# Shaping a nanobody against a SnoaL-like domain

A lysine, long and positively charged, sits on a strand between a valine and a proline in the target, a SnoaL-like domain-containing protein. The binder is a nanobody with three variable loops, CDR1, CDR2 and CDR3. All structures and binding outcomes here come from computation, and none has been measured.

Target sequence: MDALTRTLKATIEAADHAITAEDFDELMKFYADDATLVVKPGLTVTGKDSIRRAFVAIAEHFNHSIVVRQGEMQVIPGADVALVVMETLLQATDKVGDKIEISRKATYVFRFIADQWLCAVDNSYGTTLLDNIVEP

Starting nanobody: EVQLQASGGGLVQAGGSLRLSCAASRSLLGMLDMGWYRQAPGKQRELVASILGPVFKIYPDSVKGRFAISRDNAENTVYLQMNSLKPEDTAVYYCNTESGSGETFWGQGTQVTVSS

Residues are numbered sequentially along each chain, not by an antibody scheme. Each trial mutates the best design so far, initially the starting nanobody, which has no reliable modelled position on the target.

## Trial 1

Is the interaction with the target likely to be reinforced by phenylalanine in place of Leu52 in CDR2? No, it is likely undermined. A flat aromatic ring replaces a branched side chain, but neither version docks convincingly, so no contact explains the decline.

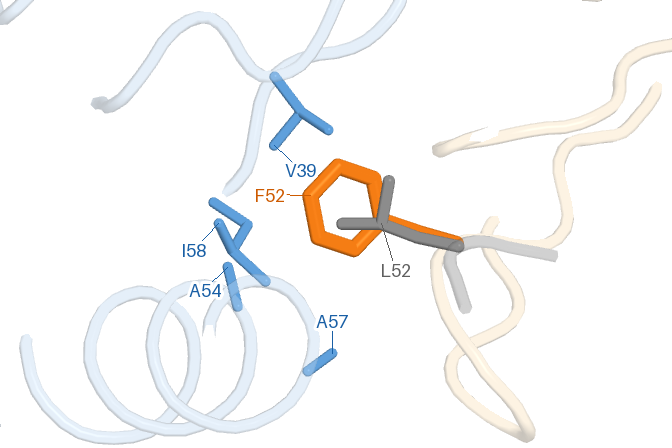
Phenylalanine in place of Leu52 near target Val39, Ala54, Ala57 and Ile58, with the old side chain gray, the new one orange and target residues blue. Only one of the repeated predictions is pictured each time, with dashes for its possible hydrogen bonds; the description keeps to bonds found in a majority of the models.

## Trial 2

If tyrosine went into the binder in place of Leu52, would the complex be more or less stable? Less stable, by prediction. The placement remains uncertain. With both aromatics faring worse, this position may prefer leucine's smaller, more flexible shape.

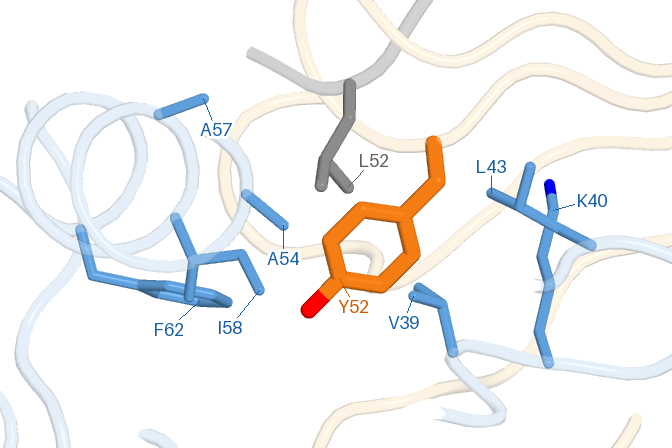
Tyrosine in place of Leu52 near target Val39, Lys40, Ile58 and Phe62.

## Trial 3

With arginine in place of Gly53 in CDR2, does the binder bind more or less avidly? Less avidly, the prediction suggests. Arginine adds bulk and charge while restricting the backbone, but without a dependable structure the cause is unclear.

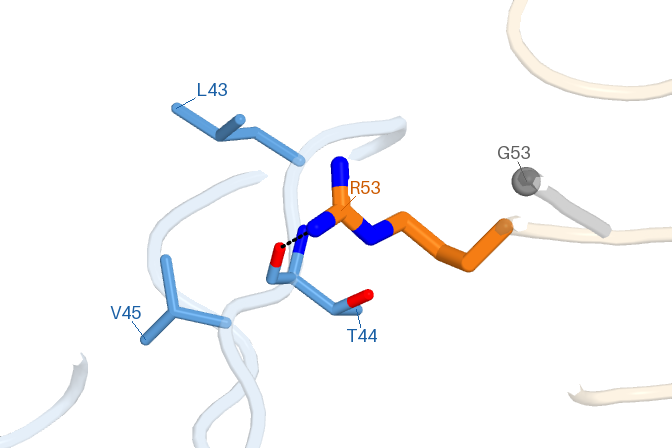
Arginine in place of Gly53 near target Leu43, Thr44 and Val45, with the old binder overlaid on the new pose.

## Trial 4

Is the interaction likely to be reinforced by asparagine in place of Val55 in CDR2, with tryptophan in place of Gly100 and isoleucine in place of Ser101 in CDR3? No, it is likely left about as is. The extra hydrophobic bulk in CDR3 brings no settled docking, and individual effects could be cancelling. These mutations are not kept.

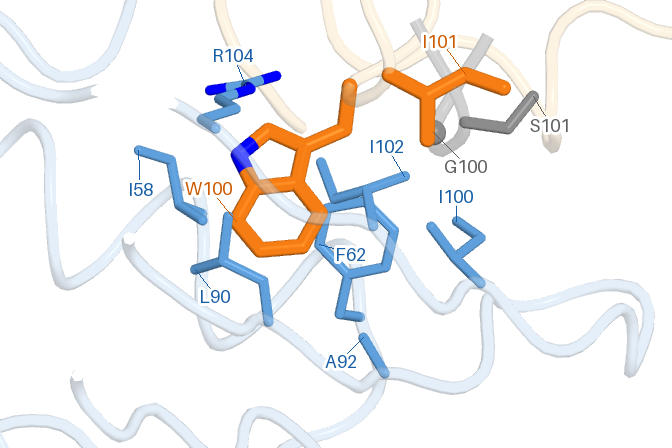
Tryptophan in place of Gly100 and isoleucine in place of Ser101 near target Phe62, Ile100, Ile102 and Arg104.

## Trial 5

Would threonine in place of the binder's Leu52 make the complex more or less stable? Less stable, as modelled, with the placement still unresolved. A smaller, polar residue also falls short, suggesting that leucine offers a useful combination of size and hydrophobicity.

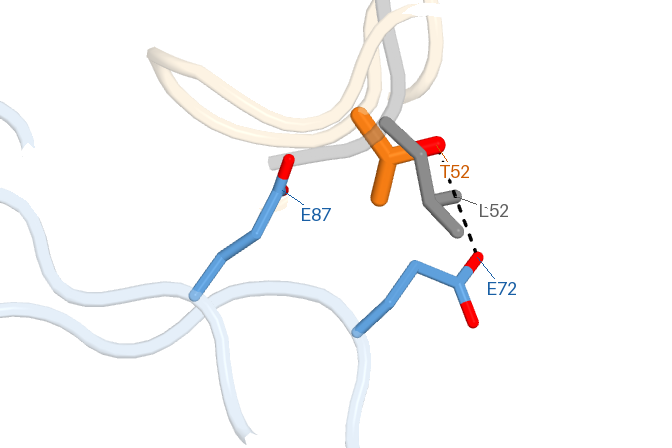
Threonine in place of Leu52 near target Glu72 and Glu87, with the old binder overlaid on the new pose.

## Trial 6

With aspartate in place of Ser101 in CDR3, does the binder bind more or less avidly? Less avidly, according to the calculation. A charged group is costly to bury without a partner, but neither structure is trustworthy enough to show whether that happens here.

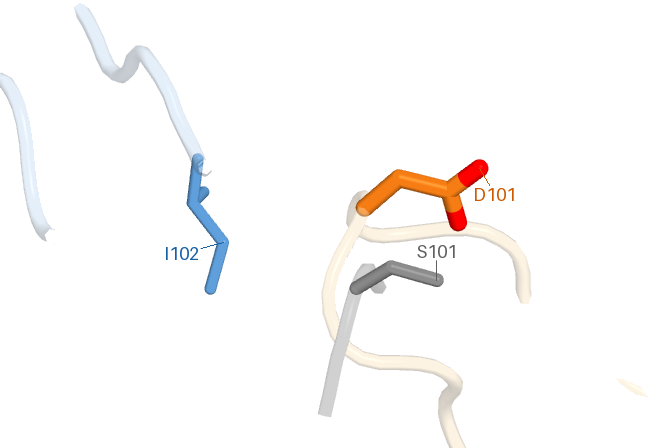
Aspartate in place of Ser101 near target Ile102.

## Trial 7

Is the interaction likely to be reinforced by aspartate in place of Gly53, isoleucine in place of Pro54 and proline in place of Val55? No, it is likely undermined. Removing a glycine and shifting a proline could reshape CDR2, though no reliable contacts confirm this. The starting nanobody remains the best design so far.

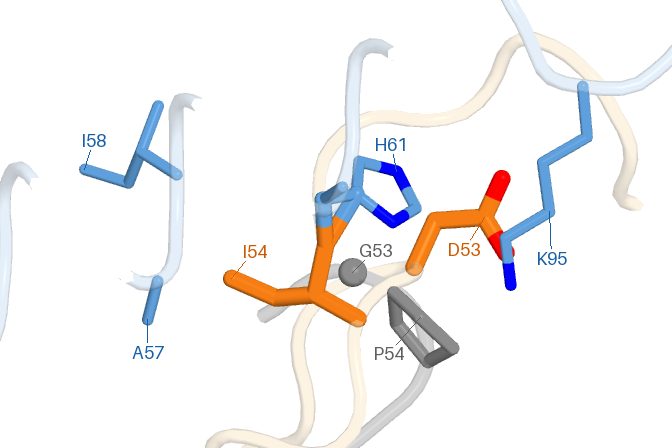
Isoleucine in place of Pro54 and aspartate in place of Gly53 near target Ala57, Ile58, His61 and Lys95, with the old binder overlaid on the new pose.

## Trial 8

If glutamine went into CDR3 in place of Thr104, would the complex be more or less stable? Far more stable, by prediction. The previously unplaced nanobody now docks convincingly, with Gln104 brushing the target's Lys40 and Pro41.

Such light contact hardly explains so large a gain. Glutamine is longer than threonine and unbranched near the backbone, so it may help the loop adopt a suitable shape. This variant becomes the best design so far.

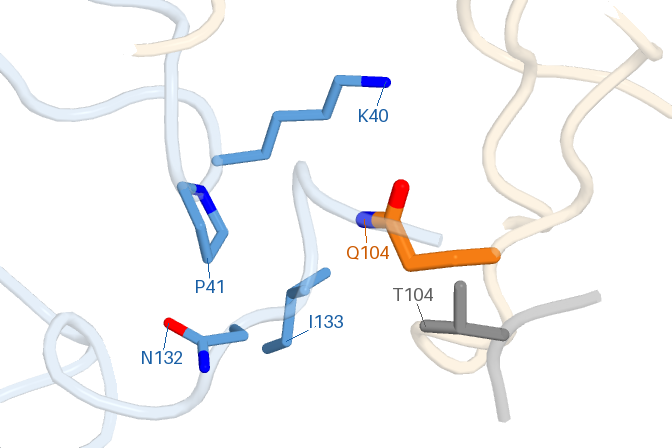
Glutamine in place of Thr104 near target Lys40, Pro41, Asn132 and Ile133.

## Trial 9

With asparagine in place of Asp33 in CDR1, histidine in place of Phe56 in CDR2 and serine in place of Thr97 in CDR3, does the binder bind more or less avidly? Far less avidly, the prediction suggests, and the docking becomes unreliable.

Before the change, Asp33 forms a salt bridge with target Lys40, which Thr97 grazes. Phe56 rests against target Val45, Ser50, Arg53 and Ala54. Asparagine removes the charge and histidine makes the ring smaller and more polar. Either could hurt, but this trial cannot apportion the blame.

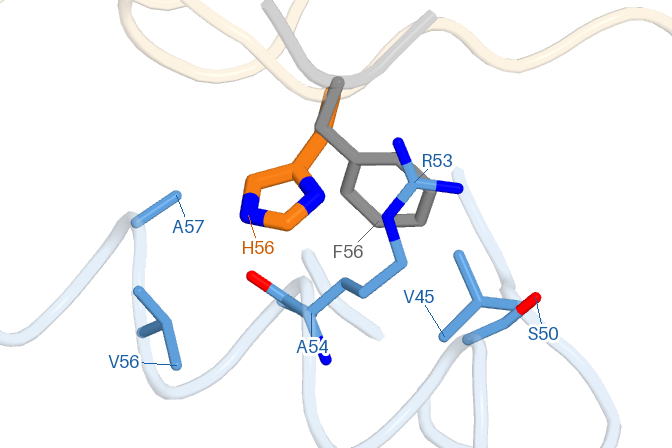
Histidine in place of Phe56 near target Val45, Ser50, Arg53 and Ala54, with the variant overlaid on the earlier pose.

## Trial 10

Is the interaction likely to be reinforced by lysine in place of the binder's Asp33? No, it is likely undermined severely. The aspartate lies against target Lys40 and pairs with its charge, whereas the variant has no dependable placement. Exchanging that attraction for repulsion between lysines is the probable cause.

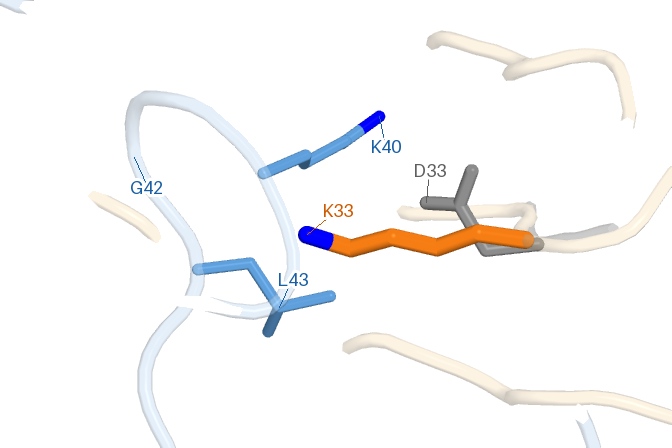
Lysine in place of Asp33 near target Lys40, Gly42 and Leu43, with the variant overlaid on the earlier pose.

## Trial 11

Would leucine in place of the binder's Phe56 make the complex more or less stable? Far less stable, as modelled, and the docking is lost. Phenylalanine spans target Val45 on a strand and Ser50, Arg53 and Ala54 on a helix. Leucine is also hydrophobic, so the patch probably needs the ring's broad, nonpolar face.

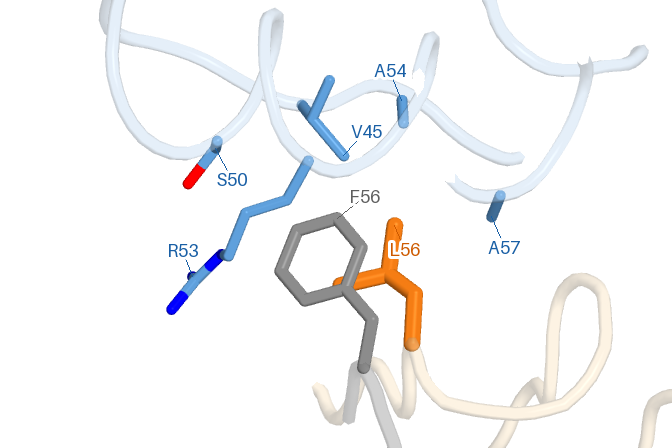
Leucine in place of Phe56 near target Val45, Ser50, Arg53, Ala54 and Ala57.

## Trial 12

With isoleucine in place of Leu32 in CDR1, does the binder bind more or less avidly? Far less avidly, according to the calculation. Leucine nestles against Ile58 and His61 on a target helix, while the variant has no settled position. The two side chains are isomers, so shape is the likely issue: isoleucine branches closer to the backbone.

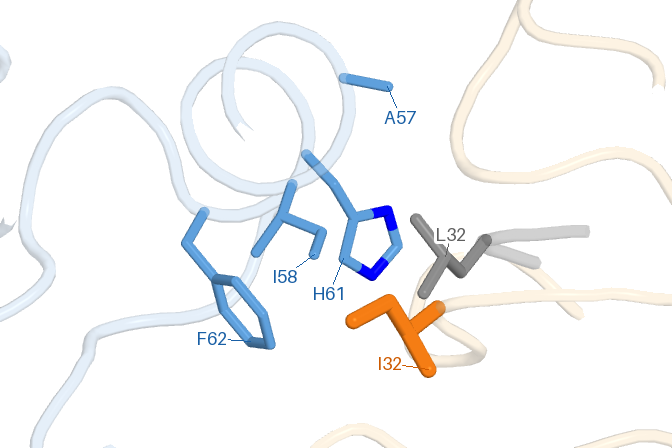
Isoleucine in place of Leu32 near target Ala57, Ile58, His61 and Phe62.

## Trial 13

Is the interaction likely to be reinforced by leucine in place of Gly102 in CDR3? Yes, it is likely reinforced. Glycine only skims target Arg104, whereas leucine settles against Ile102 on a target strand. Burying these hydrophobic side chains together plausibly supplies the gain. Leu102 joins Gln104 in the best design so far.

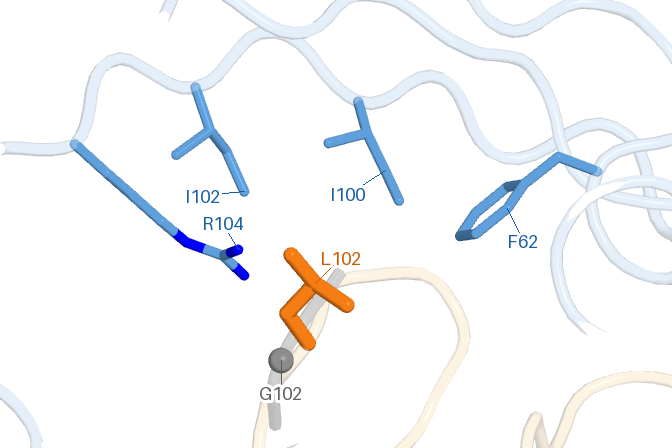
Leucine in place of Gly102 near target Phe62, Ile100, Ile102 and Arg104.

## Trial 14

If serine went in place of Gly30 in CDR1, serine in place of Val55 in CDR2 and tyrosine in place of Ser101 in CDR3, would the complex be more or less stable? More stable, by prediction.

Ser101 only grazes target Ile100 and Ile102, but Tyr101 presses against Ile102 and makes a backbone hydrogen bond to target Arg104. Ser30 keeps glycine's light touch on target His61 and also brushes Asp94, Val96 and Asp98. Ser55 gives up valine's faint contact with target Arg53.

Other CDR2 contacts shift too. Leu52 trades target Ala57 for Ile58, Phe56 trades target Val45 for Ala57, and Pro54 meets target Glu60. Tyrosine's added surface is a plausible contributor, but no mutation is isolated. All three are carried forward.

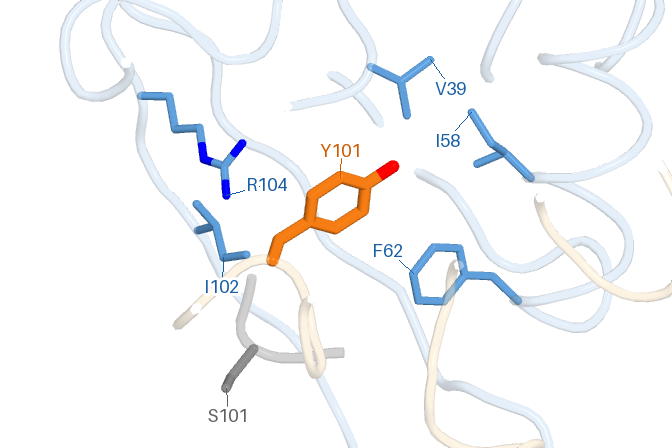
Tyrosine in place of Ser101 near target Phe62, Ile102 and Arg104, with the old binder overlaid on the new pose.

## Trial 15

With phenylalanine in place of the binder's Gly53, does it bind more or less avidly? Far less avidly, the prediction suggests. Glycine sits lightly against target Ala57 and His61, and the variant no longer docks reliably. Arginine and, in combination, aspartate also fared worse here, so the loop may need glycine's small size or backbone freedom.

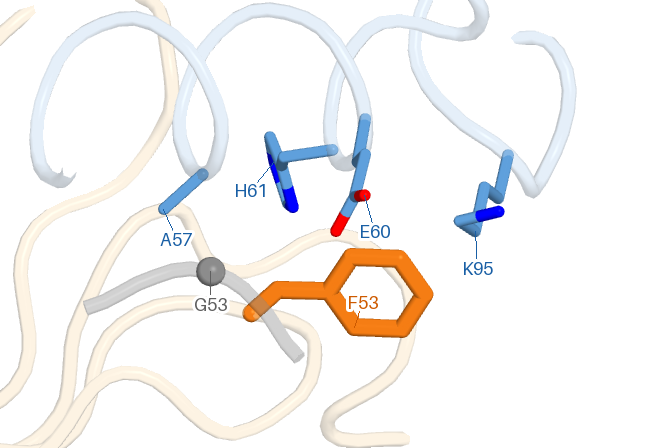
Phenylalanine in place of Gly53 near target Ala57, Glu60, His61 and Lys95, with the variant overlaid on the earlier pose.

## What this target wants

The best design overall comes from trial 14 and carries Ser30, Ser55, Tyr101, Leu102 and Gln104. Its interface is modelled with confidence, and its predicted binding is far better than the starting nanobody's.

Final nanobody: EVQLQASGGGLVQAGGSLRLSCAASRSLLSMLDMGWYRQAPGKQRELVASILGPSFKIYPDSVKGRFAISRDNAENTVYLQMNSLKPEDTAVYYCNTESGYLEQFWGQGTQVTVSS

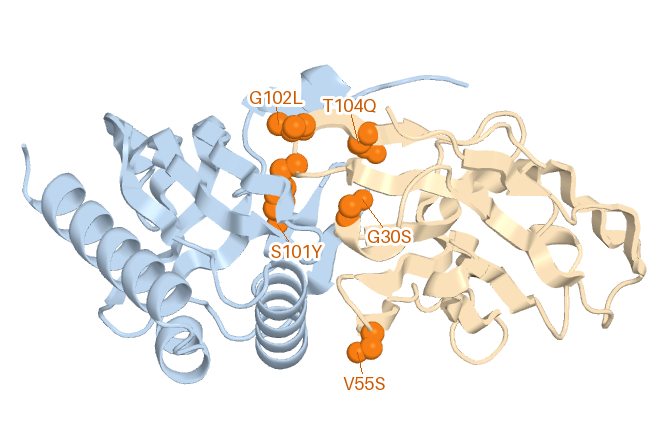
The final complex, with the target pale blue, the binder pale orange and side chains that differ from the start as orange spheres.

Around target Lys40, the predictions favor a negative charge at binder position 33, supported by a hydrogen bond from Asn96 and contact from Glu98. Glutamine is favored over threonine at binder position 104, beside target Pro41.

Along the target's helical surface, they favor closely fitted hydrophobic side chains: binder Leu32 against Ile58 and His61, Leu52 against Val39, Ala54 and Ile58, and Phe56 across Ser50, Arg53, Ala54 and Ala57. At target Ile102, they favor the added nonpolar surface of binder Leu102 and, less certainly, Tyr101.

Other modelled contacts go untested. These include a salt bridge from binder Arg26 to target Asp98, and framework contacts from Tyr37, Arg45, Leu47, Tyr94 and Trp106 to target Gly42, Leu43, Val134 and Pro136.

In the binder, the predictions argue against a positive charge at 33, bulk at 53, aromatics or threonine at 52, and aspartate at 101. They also disfavor the seemingly conservative isoleucine at 32 and leucine at 56, where shape appears to matter as much as hydrophobicity.